Our target is a cytochrome c domain-containing protein from the bacterial phylum Pseudomonadota. Its sequence is: MKLLPIMLFAAVSTAMLNGQAVAADGAKLFAEKTCTACHGKDAKTPLMPDYPKIAGQNEAYMIKQMNDIKSGARANGNSAAMKGVMVLVSDQDVKDIAAYVSKLKP

We start from a helical minibinder of 79 residues: SQLSMLKAIRASLKMFARVAEKTDDAEDLRNIIKALEEPREKLKSMGVPRRLKRFARRVLRKTARILRRVRRKLRRVLQ

Here is the predicted structure of the unmutated complex.
Amino acid sequence: MKLLPIMLFAAVSTAMLNGQAVAADGAKLFAEKTCTACHGKDAKTPLMPDYPKIAGQNEAYMIKQMNDIKSGARANGNSAAMKGVMVLVSDQDVKDIAAYVSKLKP
Amino acid sequence: SQLSMLKAIRASLKMFARVAEKTDDAEDLRNIIKALEEPREKLKSMGVPRRLKRFARRVLRKTARILRRVRRKLRRVLQ
């Protein structure tokens, strides 16, 4: 009896459900923190040409960029306006949003 | 700092007004409204130094004007 393949399949399914829960939390935060209003619901259809497409960007890079905008270390271009949005975004929110957006199709 | 927060709020107002003008998504508009309302609560809890009260008043007055425009847009979208 080959129980190992069944257990591996069940473990993968459990991981996908947990990943969906994390993605759903990040998806909710992405909308509630007004990210979708500028970057699009898919994070790659920006409402205005000067806003970046961010779907599928590296998770650690996005965390660093959001934190740098939040702190003011990144202040070029439209970063000042995005800093105003980041007032509403906690350090944990940054992590959850980046985890979600990094897994979106570019 | 309260000064940094006020400057950040001011900088976001042009962006929120521009986005609200272009979007017809009701949920995005509702979230923008919440984002425009929330800074009052945060500033209230932190307090505003006497030297910043005039600046804070100007920023929040402009916020209120933008908020009225976004609410008007939401009503149009929902009809």
């Amino acid at each position: 009896m080959k129980l190992l393949p069944i257990m591996l399949f069940a473990a993968v399914s459990t991981a996908m459900l947990n990943g969906q829960a994390v993605a759903a939390d990040g998806a909710k935060l992405f909308a509630e923190k007004t990210c979708t209003a500028c970057h699009g619901k898919d994070a790659k259809t920006p409402l205005m040409p000067d806003y970046p497409k961010i779907a599928g960007q590296n998770e650690a890079y996005m965390i660093k960029q959001m934190n740098d905008i939040k702190s003011g270390a990144r202040a070029n271009g439209n970063s000042a306006a995005m800093k105003g949005v980041m007032v509403l975004v906690s350090d944990q929110d940054v992590k959850d949003i980046a985890a979600y957006v990094s897994k979106l199709k570019p | 700092s309260q000064l940094s927060m006020l400057k950040a709020i001011r900088a976001s107002l042009k962006m929120f007004a521009r986005v609200a003008e272009k979007t017809d998504d009701a949920e995005d508009l509702r979230n923008i409204i919440k984002a425009l309302e929330e800074p009052r609560e945060k500033l209230k809890s932190m307090g505003v130094p006497r030297r910043l009260k005039r600046f804070a008043r100007r920023v929040l007055r402009k916020t209120a004007r933008i908020l009225r425009r976004v609410r008007r847009k939401l009503r149009r979208v929902l009809q």

The site draws on several stretches of the target. One runs from Ala31 to Cys38 and includes the polar Thr34 and Thr36. Nearby loop residues offer the charged Lys41 and the hydrophobic Leu47 and Met48, and a largely nonpolar helical stretch runs from Ala80 to Leu88.

All the structures and outcomes we will see are computed, and none has been checked at the bench. Each round makes substitutions in the best design so far, which we call the reference.

## Round 1: positions 12 and 19

We begin in helix 1 with p.Ser12Glu and p.Val19Leu, and predicted affinity is far lower. In the reference, Ser12 rests against target Gly84, and Val19 against target Ala37 and Leu47. The variant cannot be placed reliably on the target, so we have no new contacts to read. A long, charged glutamate may fit poorly against the backbone at a glycine, but either substitution could be responsible.

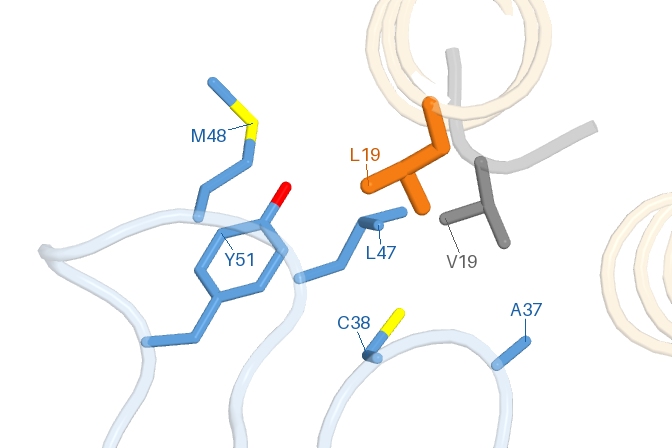
Binder p.Val19Leu, with the old side chain gray and the new one orange, beside target Ala37, Leu47 and Met48 in blue. These views use one predicted model apiece and draw its polar contacts as dashes; the description keeps to bonds found in a majority of the models.

## Round 2: position 28

Alone, p.Asp28Phe in helix 2 comes out far behind in the prediction. The aspartate hydrogen bonds to target Thr36 and lies against Ala37, whereas the phenylalanine variant has no dependable binding arrangement. Plausibly the ring is too bulky here, or this early interface cannot spare the polar contact.

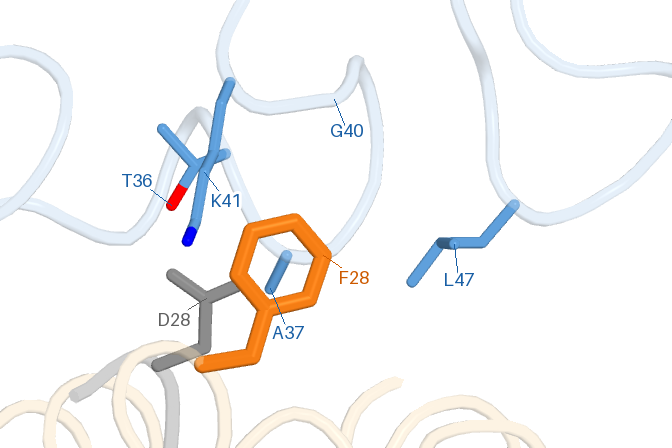
Binder p.Asp28Phe with target Thr36, Ala37 and Lys41.

## Round 3: positions 25 and 35

Next come p.Asp25Tyr, in the loop after helix 1, and p.Ala35Ile, in helix 2. Predicted affinity is much lower. Asp25 forms a salt bridge with target Lys41, while Ala35 only grazes target Thr34 and Leu88. The variant's placement is uncertain, but a neutral tyrosine cannot keep that charge pair, which is one possible cause.

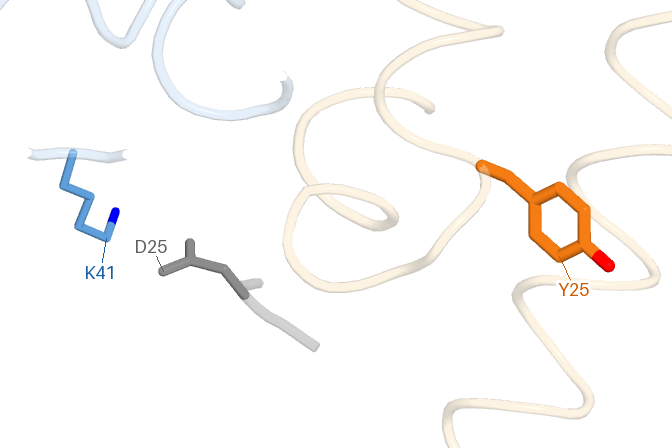
Binder p.Asp25Tyr, overlaid on the reference pose, near target Lys41.

## Round 4: positions 12, 31 and 32

Combining p.Ser12Asn with p.Asn31Tyr and p.Ile32Ser in helix 2 puts the design far behind in the prediction. Besides the Ser12 contact, this disturbs Asn31, which hydrogen bonds to the backbone of target Ala31 and leans on Glu32. Binder Ile32 just brushes target Thr34 and Ala37. No convincing complex emerges, and we cannot divide the blame.

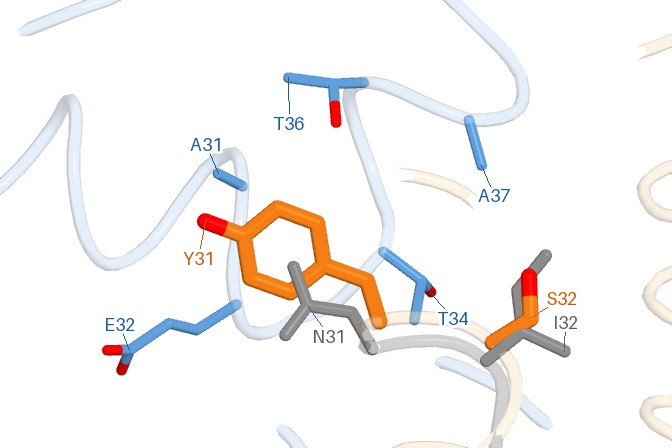
Binder p.Asn31Tyr and p.Ile32Ser, overlaid on the reference pose, with target Ala31, Glu32, Thr34 and Ala37.

## Round 5: positions 32 and 38

With p.Ile32Met and p.Glu38Lys, both in helix 2, predicted affinity is higher. Met32 touches target Thr34 and Ala37 as lightly as isoleucine does. Glu38 has no consistent partner, but Lys38 reaches target Leu88, presumably using the hydrocarbon part of its side chain. That may explain the gain, although neither change is tested alone. Both enter the reference.

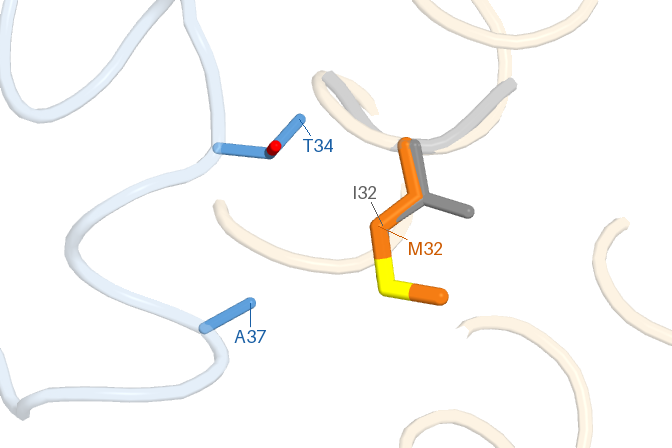
Binder p.Ile32Met beside target Thr34 and Ala37.

## Round 6: positions 12, 49 and 64

The variant carrying p.Ser12Ala, p.Pro49Ile and p.Ala64Arg falls far behind in the prediction. It finds no reliable position on the target. Of the original residues, only Ser12 makes steady contact, with target Gly84. Pro49 sits in a loop and Ala64 in helix 3, so an effect on the binder's own fold is possible, but the contacts do not settle it.

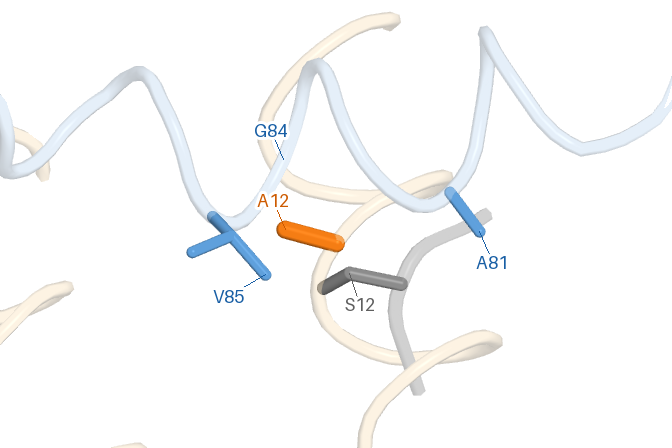
Binder p.Ser12Ala, overlaid on the reference pose, with target Ala81, Gly84 and Val85.

## Round 7: positions 28 and 31

Back in helix 2, p.Asp28Gln and p.Asn31Lys give a much lower predicted affinity. In this reference, Asp28 pairs with target Lys41 as well as bonding to Thr36, and binder Asn31 holds the backbone of target Ala31. The new contacts cannot be modelled with confidence. Removing a negative charge and adding a positive one may suit this lysine-bearing surface poorly, and the hydrogen bonds are also at risk.

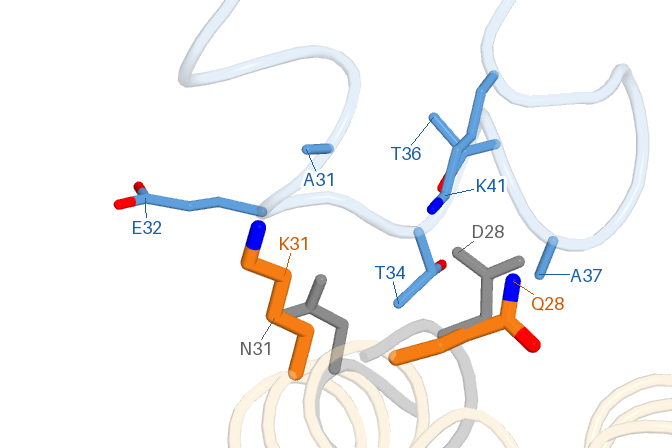
Binder p.Asp28Gln and p.Asn31Lys with target Ala31, Glu32, Thr36 and Lys41.

## Round 8: position 22

Late in helix 1, p.Lys22Val leaves predicted affinity about the same. Valine lies against target Leu47 and Met48 just as lysine does, suggesting that this contact depends on hydrocarbon more than charge. The reference keeps Lys22.

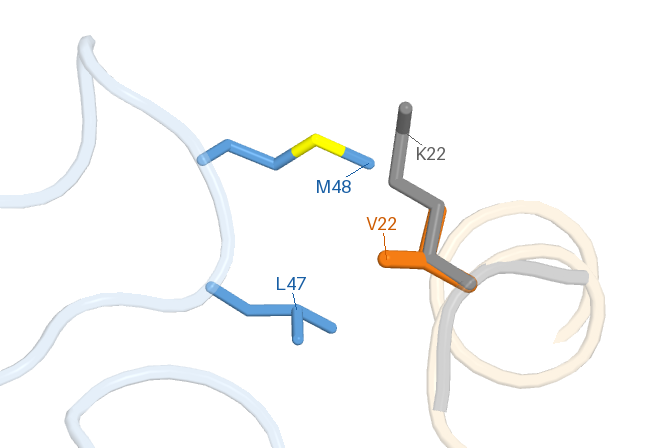
Binder p.Lys22Val beside target Leu47 and Met48.

## Round 9: position 39

Now take p.Pro39Tyr in helix 2, which comes out far ahead in the prediction. Proline touches only target Leu88. Tyrosine keeps that contact, adds packing against target Gly84, and hydrogen bonds to the backbone of Gly84 and Val85. Glycine leaves backbone accessible, so a ring tipped with a hydroxyl seems well matched to this surface. Removing a proline may also steady the helix. We carry Tyr39 forward.

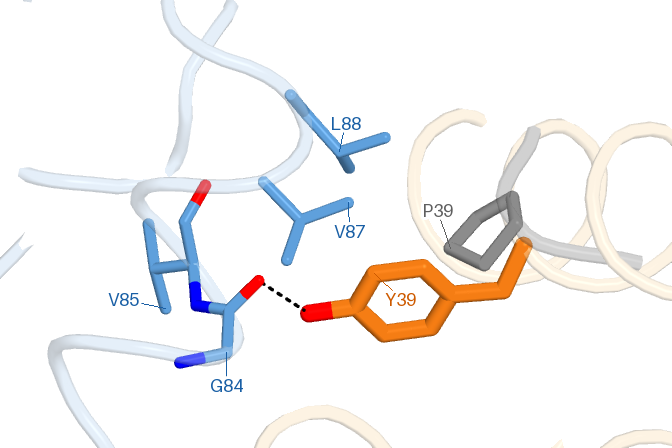
Binder p.Pro39Tyr with target Gly84, Val85, Val87 and Leu88.

## Round 10: position 35

One helical turn away, p.Ala35Met finishes roughly level in the prediction. Where alanine hardly reaches the target, methionine contacts its Lys33, Thr34, Val85 and Leu88. Meanwhile, binder Phe16 loses touch with target Val85, so we may simply be trading one contact for another. The reference is unchanged.

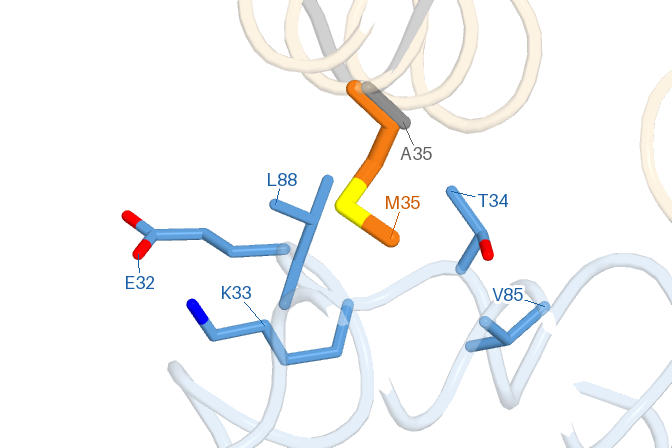
Binder p.Ala35Met among target Lys33, Thr34, Val85 and Leu88.

## Round 11: positions 19 and 35

Pairing p.Val19Ile with p.Ala35Met makes no appreciable difference to predicted affinity. Ile19 keeps valine's contacts with target Ala37 and Leu47 and adds Cys38, while binder Met35 has the same partners as in the previous round. Extra contact evidently does not guarantee a gain, and neither substitution is adopted here.

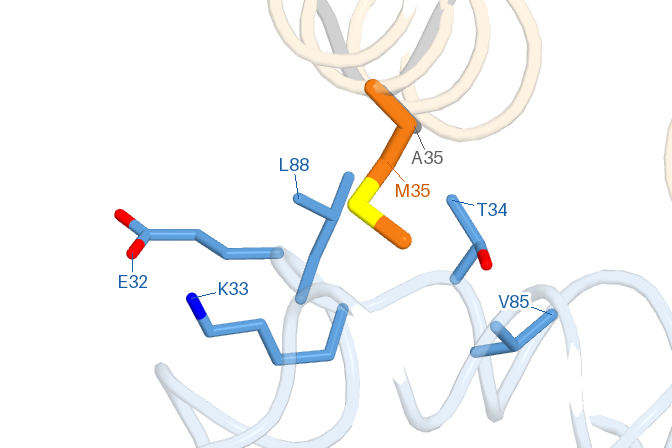
Binder p.Ala35Met with target Glu32, Lys33, Thr34, Val85 and Leu88.

## Round 12: positions 11, 12 and 27

For p.Ala11Glu and p.Ser12Asp in helix 1, together with p.Glu27Ile in helix 2, predicted affinity is far lower. Ala11 and Ser12 sit against target Ala80 and Gly84, and Glu27 skims target Lys41. The variant yields no trustworthy arrangement. Pressing acidic groups onto an uncharged surface is likely to be costly, though the change at position 27 may contribute.

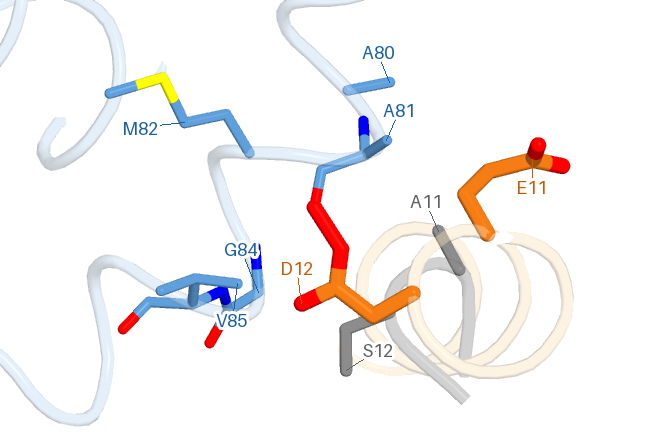
Binder p.Ala11Glu and p.Ser12Asp with target Ala80, Ala81 and Gly84.

## Round 13: positions 16, 19 and 35

Here p.Phe16Tyr in helix 1 joins p.Val19Ile and p.Ala35Met, and the design comes out ahead in the prediction. Phe16 lies against target Thr34 and Val85; Tyr16 gives up Val85 but adds a hydrogen bond to Thr34. Ile19 again reaches target Cys38, and Met35 covers target Lys33, Val85 and Leu88. Elsewhere, binder Ala11 gains target Ala81, and binder Met32 settles onto target Thr34.

Notice that this variant differs from round 11 only by the tyrosine hydroxyl. It makes the difference in this setting, though we do not know whether it would help alone. All three substitutions join the reference.

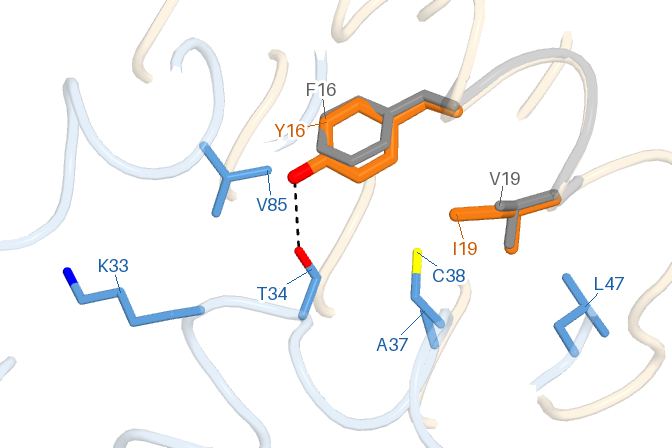
Binder p.Phe16Tyr and p.Val19Ile with target Thr34, Ala37, Cys38, Leu47 and Val85.

## Round 14: positions 4, 15 and 31

With p.Ser4Trp and p.Met15Ile in helix 1 and p.Asn31Glu in helix 2, the design lands far behind in the prediction. Trp4 touches target Lys70 and Lys83 but lacks serine's hydrogen bond to Lys83. Ile15 keeps target Ala81 and loses Cys38. Glu31 loses the bond to target Ala31 and sits against the like-charged target Glu32.

Other contacts shift too: binder Tyr16 gains target Val85, Met35 gains target Thr34, and Ala11 loses target Ala81. Lost hydrogen bonds and charge repulsion are reasonable suspects, but we cannot separate them.

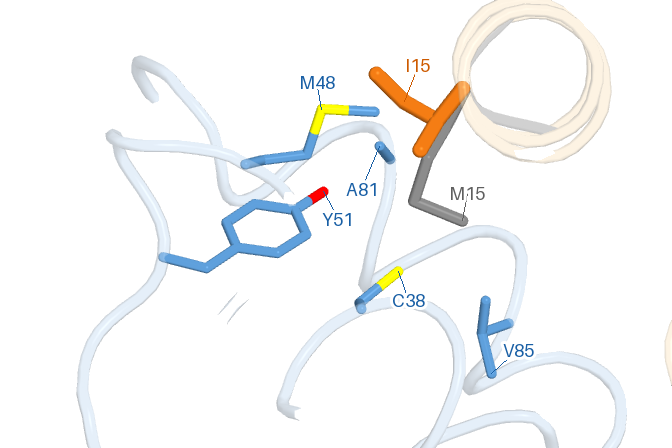
Binder p.Met15Ile with target Cys38, Met48, Ala81 and Val85.

## Round 15: positions 12, 27 and 42

The set p.Ser12Ala, p.Glu27His and p.Lys42Arg roughly ties with the reference in the prediction and is not kept. Ala12 preserves the contact with target Gly84. His27 drops the salt bridge that Glu27 now makes with target Lys41. In helix 2, Lys42 rests on target Val87, whereas Arg42 only grazes Val87 and Leu88. So alanine can serve at position 12, and round 6 may reflect its other substitutions or its earlier background.

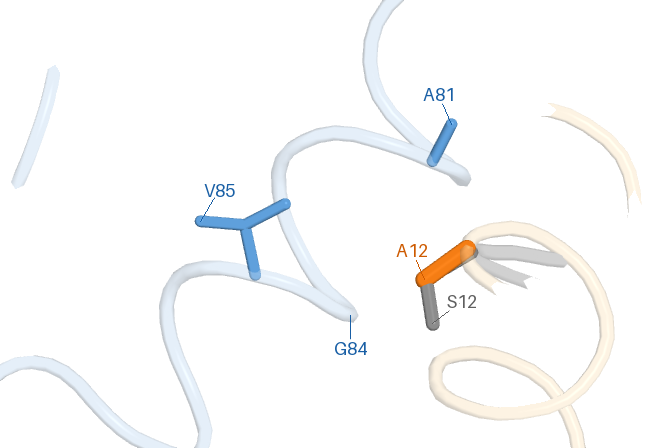
Binder p.Ser12Ala beside target Ala81, Gly84 and Val85.

## Round 16: positions 22 and 28

After p.Lys22Val and p.Asp28Ile, predicted affinity is essentially unchanged, and the reference stands. Val22 retains only a faint touch on target Leu47, while binder Ile19 picks up target Met48. Ile28 replaces aspartate's polar bonds with packing against target Thr36, Ala37 and Lys41. Binder Ala11 and Met32 lose target Ala81 and Thr34, respectively. Aspartate is therefore dispensable here, despite rounds 2 and 7. Perhaps isoleucine fits better than those replacements, or the improved interface is more forgiving.

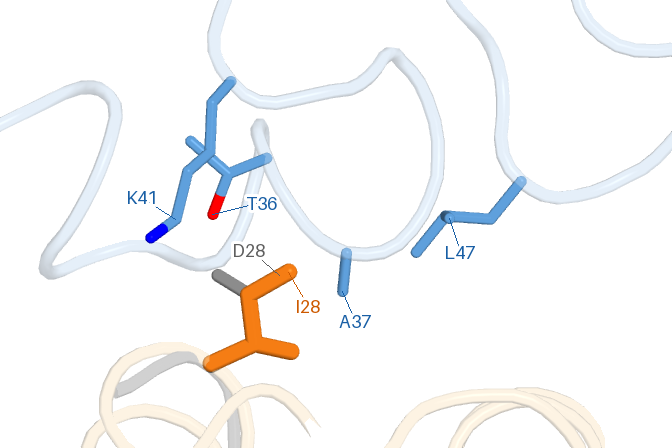
Binder p.Asp28Ile with target Thr36, Ala37, Lys41 and Leu47.

## What this target wants

The best design is the one from round 13, far ahead of the start in the prediction. It carries p.Phe16Tyr, p.Val19Ile, p.Ile32Met, p.Ala35Met, p.Glu38Lys and p.Pro39Tyr, and its interface is modelled with confidence.

Its sequence is: SQLSMLKAIRASLKMYARIAEKTDDAEDLRNMIKMLEKYREKLKSMGVPRRLKRFARRVLRKTARILRRVRRKLRRVLQ

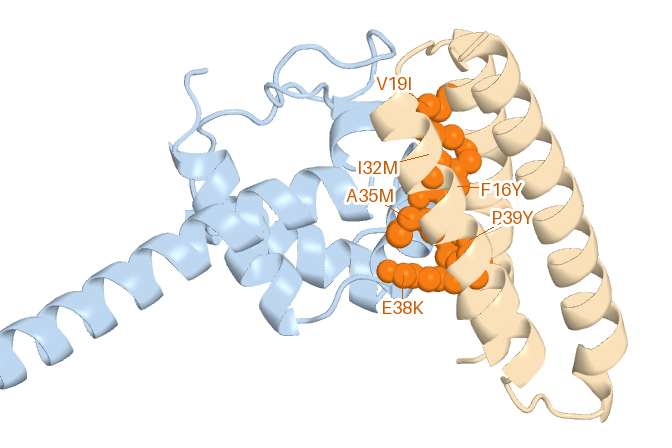
The whole final complex, with the target pale blue, the binder pale orange and side chains that differ from the start as orange spheres.

Binder helices 1 and 2 carry the interface. Most clearly, the predictions favor tyrosines that both pack and hydrogen bond: Tyr39 at the backbone of target Gly84 and Val85, and Tyr16 at target Thr34, in the company of binder Ile19 and Met35. They also favor Met32 and Lys38 as a pair, even though Lys38 ends up near the like charge of target Lys33.

Around these, the favored design keeps small, uncharged residues at 11 and 12, methionine at 15, hydrogen bonding side chains at 4 and 31, and an acid at 25 facing target Lys41. The evidence for those choices is less direct, because it comes from combined substitutions. Binder positions 22, 27, 28 and 42 allow some variation, at least in the backgrounds tried.

The predictions caution against acids facing target Ala80, Gly84 or Glu32, against phenylalanine at binder position 28, and against expecting added hydrophobic contact to be enough by itself.